# Design review: a nanobody against a DUF493 domain-containing protein

The nanobody covered a surface formed by a helix, the strands beside it and nearby loops on a DUF493 domain-containing protein from Sulfurimonadaceae. All structures and binding outcomes described here were computed, not measured.

Target sequence: MAATCIDADYKGEERYTKISLAYDTDEQYKEINAALAKIHEEHKLDRSVYLTTGSNGRKIIVVEYHDDYDREAGEIFEKLMKMLKIEQCNL

Starting nanobody: QVQLVESGGGSVQAGGSLRLSCAASGRTLSVYNVAWFRQAPGKERENVAVIEGSRGRTYYAESVKGRFTISRDNAKNTVYLQMNSLKPEDTAVYYCAADEILTLDSTPPHLIPYWGQGTQVTVSS

The predicted pose of the binder on its target:
Amino acid sequence: MAATCIDADYKGEERYTKISLAYDTDEQYKEINAALAKIHEEHKLDRSVYLTTGSNGRKIIVVEYHDDYDREAGEIFEKLMKMLKIEQCNL
Amino acid sequence: QVQLVESGGGSVQAGGSLRLSCAASGRTLSVYNVAWFRQAPGKERENVAVIEGSRGRTYYAESVKGRFTISRDNAKNTVYLQMNSLKPEDTAVYYCAADEILTLDSTPPHLIPYWGQGTQVTVSS
Repeated sequence: MAATCIDADYKGEERYTKISLAYDTDEQYKEINAALAKIHEEHKLDRSVYLTTGSNGRKIIVVEYHDDYDREAGEIFEKLMKMLKIEQCNL
Repeated sequence: QVQLVESGGGSVQAGGSLRLSCAASGRTLSVYNVAWFRQAPGKERENVAVIEGSRGRTYYAESVKGRFTISRDNAKNTVYLQMNSLKPEDTAVYYCAADEILTLDSTPPHLIPYWGQGTQVTVSS
């Protein structure tokens, strides 16, 4: 099946936040890259960003925050949802 | 935007060492994941090393692990590739590349927006 929407997942643990963005197309990659650049300009937090493949072969961009960033990482997740129009796409 | 300029390439005999530099202007390199790629004649570019942006974790292709070291000097806005124990199969044009997501062996080169012009490394036996 052709992929349609970027899917986002948020996992928070003690002093660790993982945001996962599953996508399918080159255009979605570029959109995520631009969104992450804007987030980094607005939020000066140490992060790790990497691309991996899920068990079903779908591509996932992972953003990890360490340290005590819980509240700001949640704000970042909400911004990413809006910037990438994830709710709108799934309607 | 960021502009990337490689330097430090040259000719060396097998077993020798070279240090490549990737100097950046326009943006601070620590905002990007930065990689070295290489391309031998008639082959596709291959990713040999990546350094993460702010956290600085490093990753290496198996073919260079233990011989090459990627590092970053934030004060000089420069990323380095220290290449030791060089082999003739390391002969290639070496490119630095950057974006927010760049990941060893996962990011297709055509998706990466920022590239240097390349620097030639030649290892003779």

Numbering runs sequentially along each chain and follows no antibody scheme. Both chains had an N33. Each design was made from the running best, initially the starting nanobody, and compared with it.

## I to H at position 101 and S to V at position 106

Where these CDR3 substitutions were made, the binder's predicted affinity fell sharply. Binder I101 had nestled between helix and strands against target Y29, I32, N33, L36, V49, L51 and I61, while binder S106 touched target L51. The variant could not be placed reliably. Polar histidine probably suited this largely hydrophobic patch poorly, though the substitutions were not separated. Neither was kept.

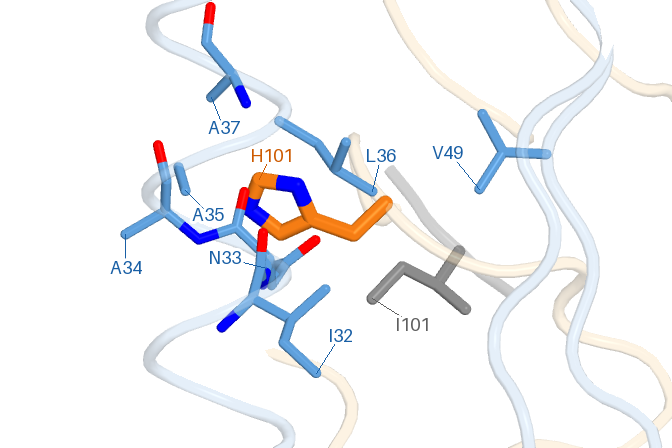
I to H at position 101, laid onto the earlier pose near target I32, N33, L36 and V49, with the old side chain gray, the new one orange and target residues blue. The close-ups each come from a single predicted structure, whose polar contacts are dashed; the description keeps to bonds found in a majority of the models.

## R to K at position 55 and E to D at position 100

This pair rendered the binder far less potent in predicted binding and was dropped. In CDR2, R55 had rested against target R47, S48 and H66. In CDR3, E100 had met target N33, L36 and A37 and formed a salt bridge with target R47. No dependable pose emerged to show what changed, but preserving both charges was evidently not enough.

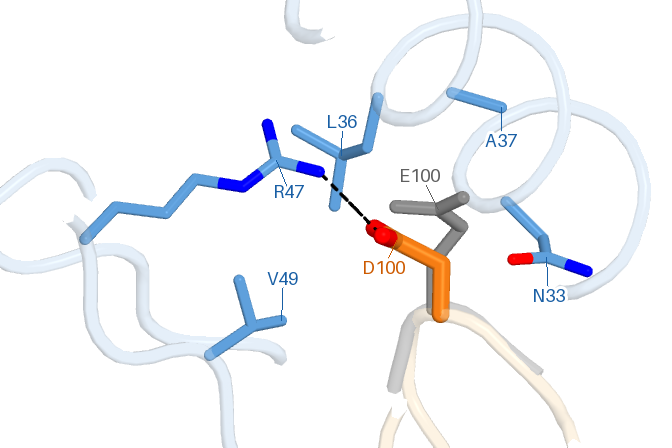
E to D at position 100, near target N33, L36, A37 and R47.

## T to A at position 103 and S to G at position 106

These CDR3 truncations greatly weakened predicted binding and were discarded. Binder T103 had leaned on target L51 and hydrogen-bonded to its backbone, whereas alanine made no lasting contact. Glycine only grazed the same leucine, which binder S106 had lain against. Together the substitutions probably loosened the hold on the target strand.

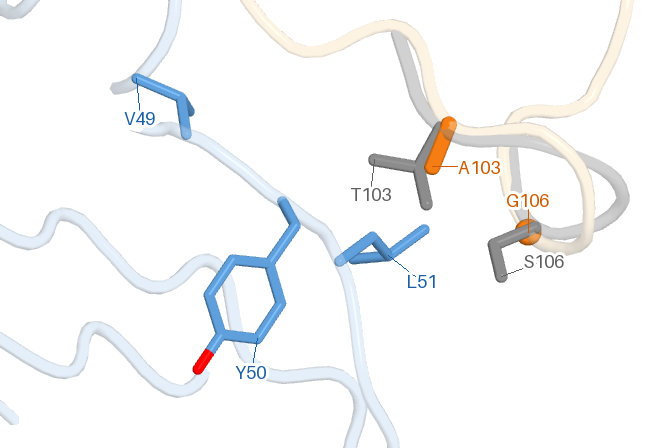
T to A at position 103 and S to G at position 106, beside target V49, Y50 and L51.

## V to S at position 31

I'd call this CDR1 substitution a loser for predicted binding, and it was not kept. Serine touched target H40 on the helix, as valine had. Elsewhere, binder T107 lost target Y29, and binder D99 traded packing against target N33 for a hydrogen bond. These contacts did not clearly explain the decline.

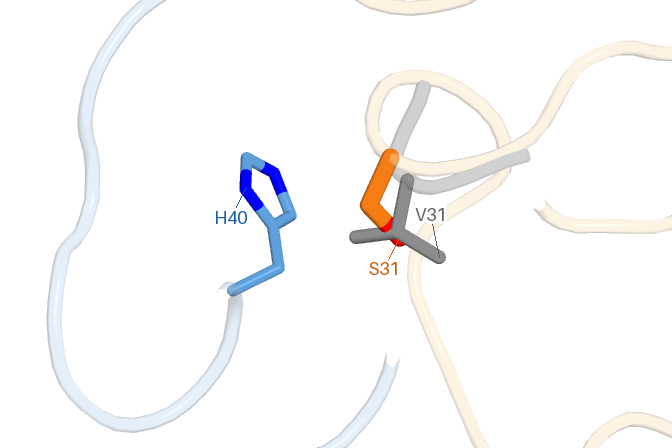
V to S at position 31, next to target H40.

## R to Q at position 55 and P to A at position 113

With the running best as the baseline, this pair raised predicted affinity. Binder Q55 only brushed target S48 and H66, where arginine had lain against both and target R47. In CDR3, position 113 skimmed target N33 before and after. Binder E52 also lost its hydrogen bond to target S48, so the contacts did not account for the gain. The design became the running best.

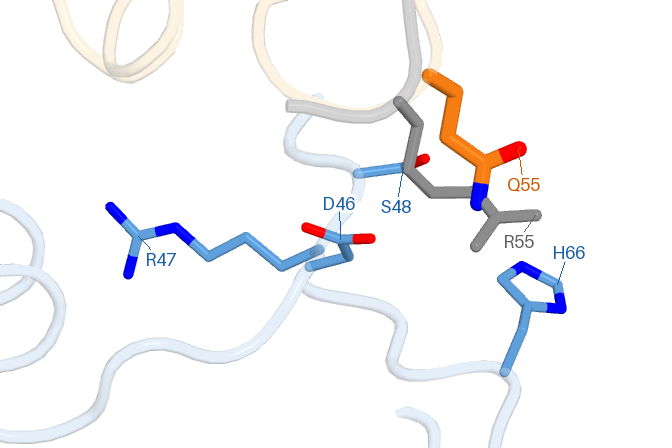
R to Q at position 55, near target D46, R47, S48 and H66.

## S to N at positions 54 and 106

Where both asparagines were introduced, modelled affinity dropped. In CDR2, N54 retained the hydrogen bond to the backbone of target R47 but lost serine's packing against target D46 and R47. Binder N106 preserved the contacts with target L51. A poorer fit against the target loop was plausible, though position 54 was not tested alone. Both serines stayed.

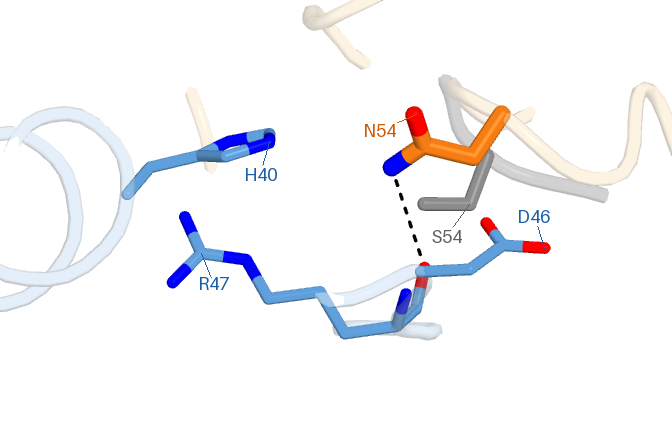
S to N at position 54, near target H40, D46 and R47.

## I to V at position 101

This substitution rendered the binder much less potent in computed binding. Valine still reached target Y29, N33, V49 and I61 and picked up target L51, but lost I32 and L36 on the target helix. The backbone of binder E100 also lost its hydrogen bond to target N33. One carbon smaller, valine probably filled the hydrophobic patch less well. Isoleucine stayed.

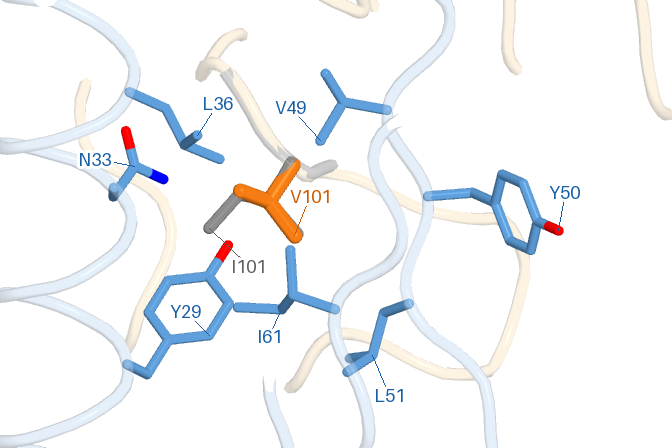
I to V at position 101, among target Y29, N33, L36, V49, L51 and I61.

## E to T at position 100

This CDR3 substitution strengthened predicted binding and joined the running best. Threonine gave up the salt bridge to target R47, stayed against target L36 and A37, and added hydrogen bonds to the side chain and backbone of target N33. Binder V31 gained contact with target A37 and a backbone hydrogen bond to target R47. Binder E52 regained its bond to target S48, while binder I101 lost target L36. A short hydroxyl-bearing side chain seemed to suit the helix better than an acid.

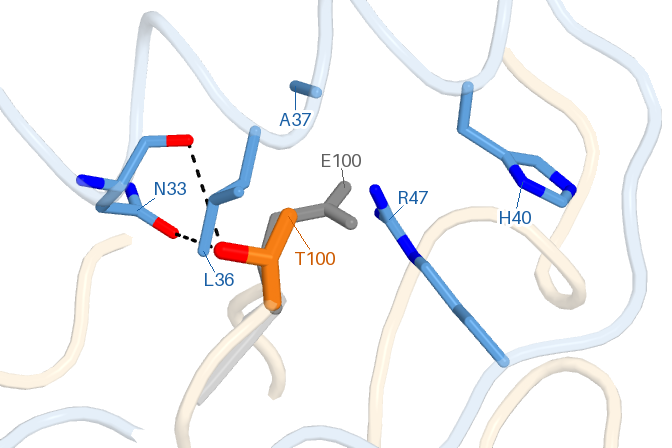
E to T at position 100, near target N33, L36, A37 and R47.

## Q to R at position 55

I'd call this reversion neutral for predicted binding, and glutamine stayed. Arginine lay against target D46, R47 and H66, where glutamine had met target R47 and S48. The tie hinted that binder A113 had contributed to the earlier paired gain, although position 100 had changed in between.

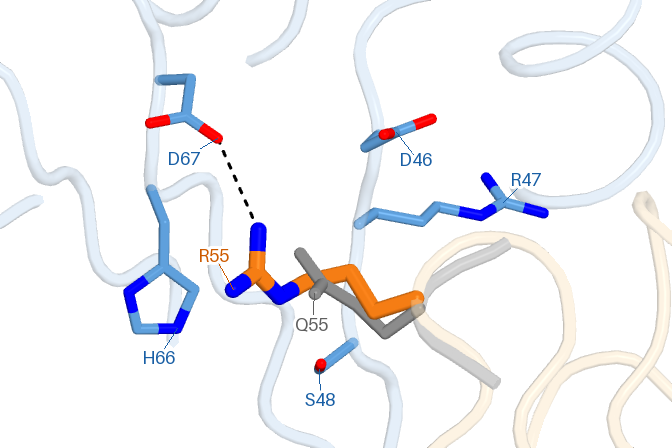
Q to R at position 55, near target D46, R47, S48 and H66.

## V to S at position 31, with binder T100 present

Against the running best, this substitution kept predicted affinity near baseline and was not adopted. Serine retained contact with target H40 and the backbone hydrogen bond to target R47. It lost target A37, which binder Y32 picked up. That compensation may explain why a previously harmful substitution was tolerated here.

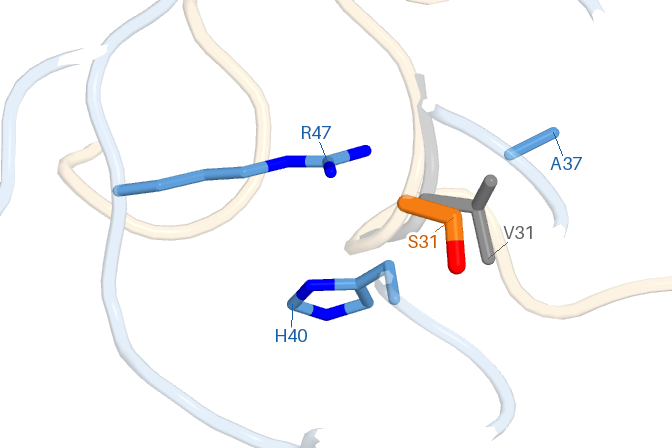
V to S at position 31, near target A37, H40 and R47.

## N to S at position 33

Where this CDR1 substitution was made, expected affinity fell steeply. Binder N33 had hydrogen-bonded to the backbone of target V49, while serine held no stable contact, probably for lack of reach. Binder V31 and E52 also lost their hydrogen bonds to target R47 and S48, respectively. Asparagine stayed.

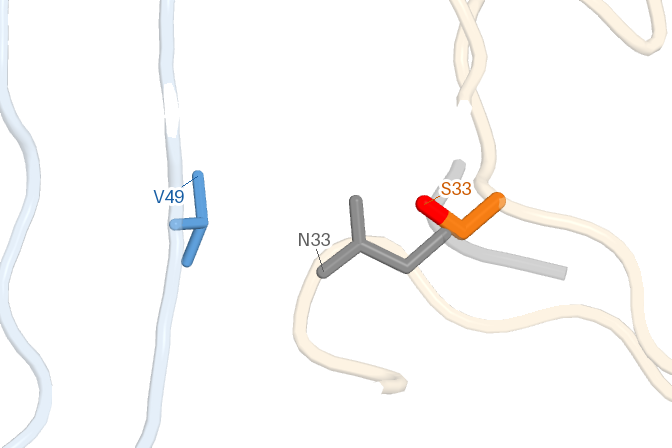
S in place of N at binder position 33, opposite target V49.

## D to E at position 99

This CDR3 substitution rendered the binder far less potent in predicted binding and was dropped. Binder D99 had hydrogen-bonded to target Y29 and sat against target Y29 and N33. The variant had no trustworthy pose. Since the charge was unchanged, glutamate's extra length was the likely problem.

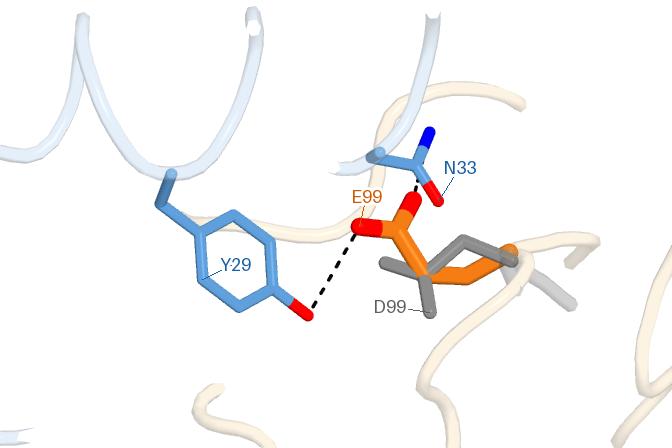
D to E at position 99, near target Y29 and N33.

## N to T at position 33

This CDR1 substitution greatly weakened modelled binding and was discarded. Like serine, threonine lost the bond to the backbone of target V49, and the same neighbouring hydrogen bonds disappeared. New bonds from binder S54 and Q55 to target D46 did not compensate. The strand appeared to need the reach and geometry of asparagine's amide.

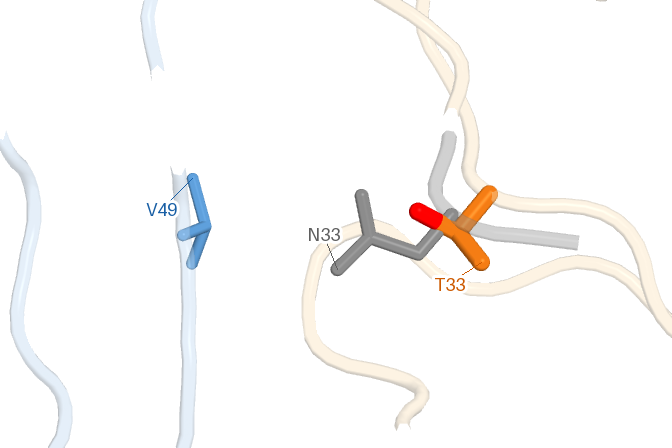
N to T at binder position 33, opposite target V49.

## R to G at position 27

I'd call this CDR1 substitution neutral for computed binding. Glycine lost arginine's salt bridge to target E41, and binder Q55 came away from target R47 and S48. Those contacts apparently added little, as is common for surface salt bridges competing with water. The running best kept arginine.

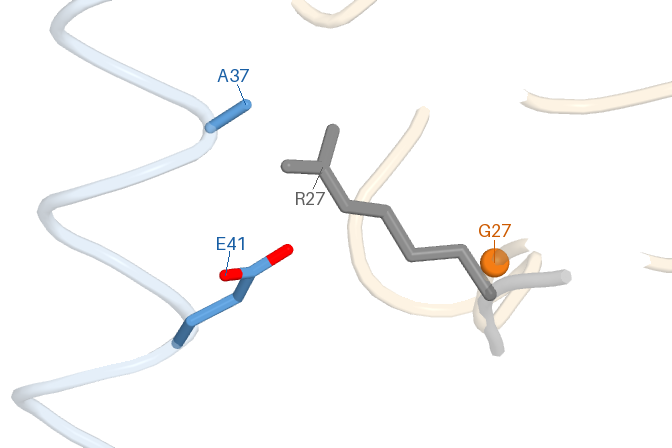
R to G at position 27, near target A37 and E41.

## V to L at position 31 and L to K at position 111

With the running best as the baseline, this pair lowered predicted affinity sharply and was dropped. Binder V31 had contacted target A37, H40 and R47, and L111 in CDR3 had rested on target D26 and Y29. The variant's placement was uncertain. Leucine may have crowded the helix, or lysine may have spoiled a nonpolar contact.

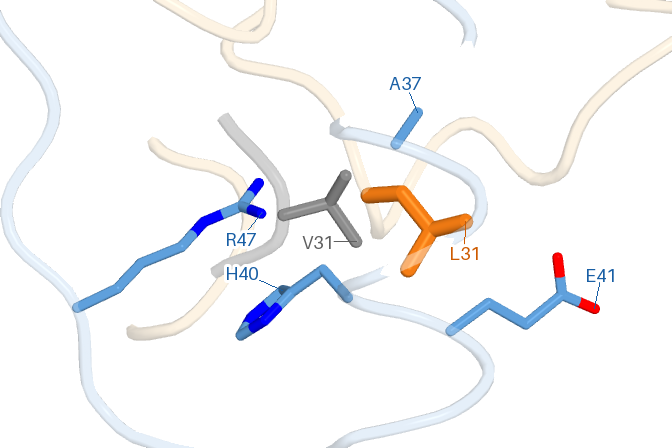
V to L at position 31, near target A37, H40, E41 and R47.

## D to T at position 99 and T to I at position 107

Where these CDR3 substitutions were made, predicted affinity plunged. Binder T99 lacked aspartate's hydrogen bond to target Y29 and only grazed the helix, while binder I107 lost threonine's contact with that tyrosine. The pose shifted, breaking hydrogen bonds to target R47, S48 and V49 and adding CDR1 contacts with target A37 and K38. The hold on target Y29 may therefore have helped align the interface. Neither substitution was kept.

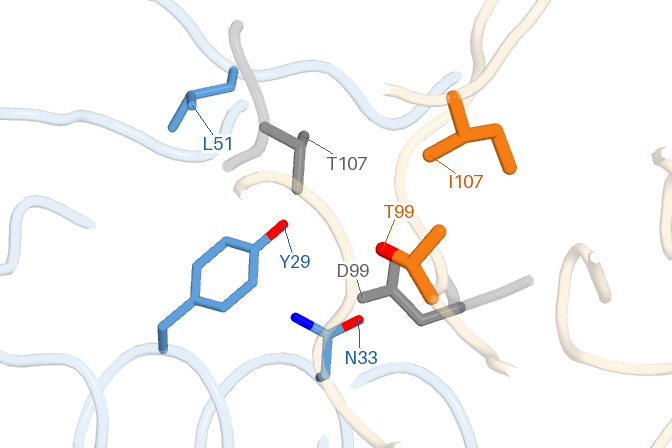
D to T at position 99 and T to I at position 107, near target Y29, N33 and L51.

## The best design and what the predictions favored

The best design carried R to Q at position 55, E to T at position 100 and P to A at position 113. It was predicted to bind far better than the start, with a confidently modelled interface.

Final sequence: QVQLVESGGGSVQAGGSLRLSCAASGRTLSVYNVAWFRQAPGKERENVAVIEGSQGRTYYAESVKGRFTISRDNAKNTVYLQMNSLKPEDTAVYYCAADTILTLDSTPPHLIAYWGQGTQVTVSS

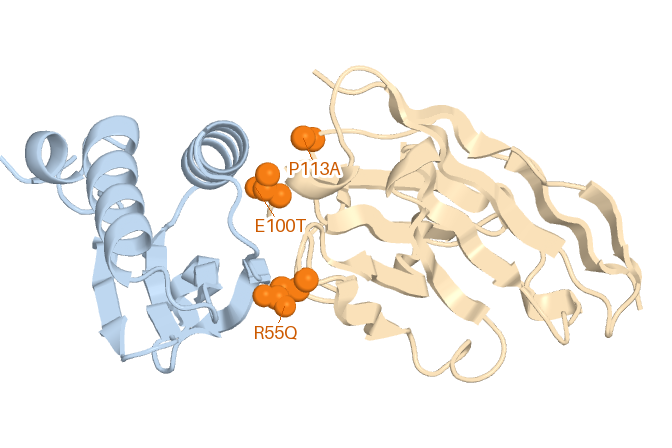
The whole final complex, with the target pale blue, the binder pale orange and side chains that differ from the start as orange spheres.

The predictions favored a binder anchored by isoleucine at position 101, filling the hydrophobic patch between helix and strands. Along the helix, they preferred the short acid D99 facing target Y29 and the small, hydrogen-bonding T100 facing target N33. They also favored polar side chains sized to meet the target's backbone: binder N33 to target V49 and, on evidence from paired substitutions only, binder T103 to target L51 and binder S54 to target R47.

Binder positions 27 and 55 did not appear to need arginine, and position 31 tolerated serine only in the improved background. The substitutions to avoid were valine at 101, serine or threonine at 33 and glutamate at 99, each costly in the predictions despite looking conservative. Changes at binder positions 106, 107 and 111 fared poorly but were tried only in pairs, so their individual needs remained unresolved.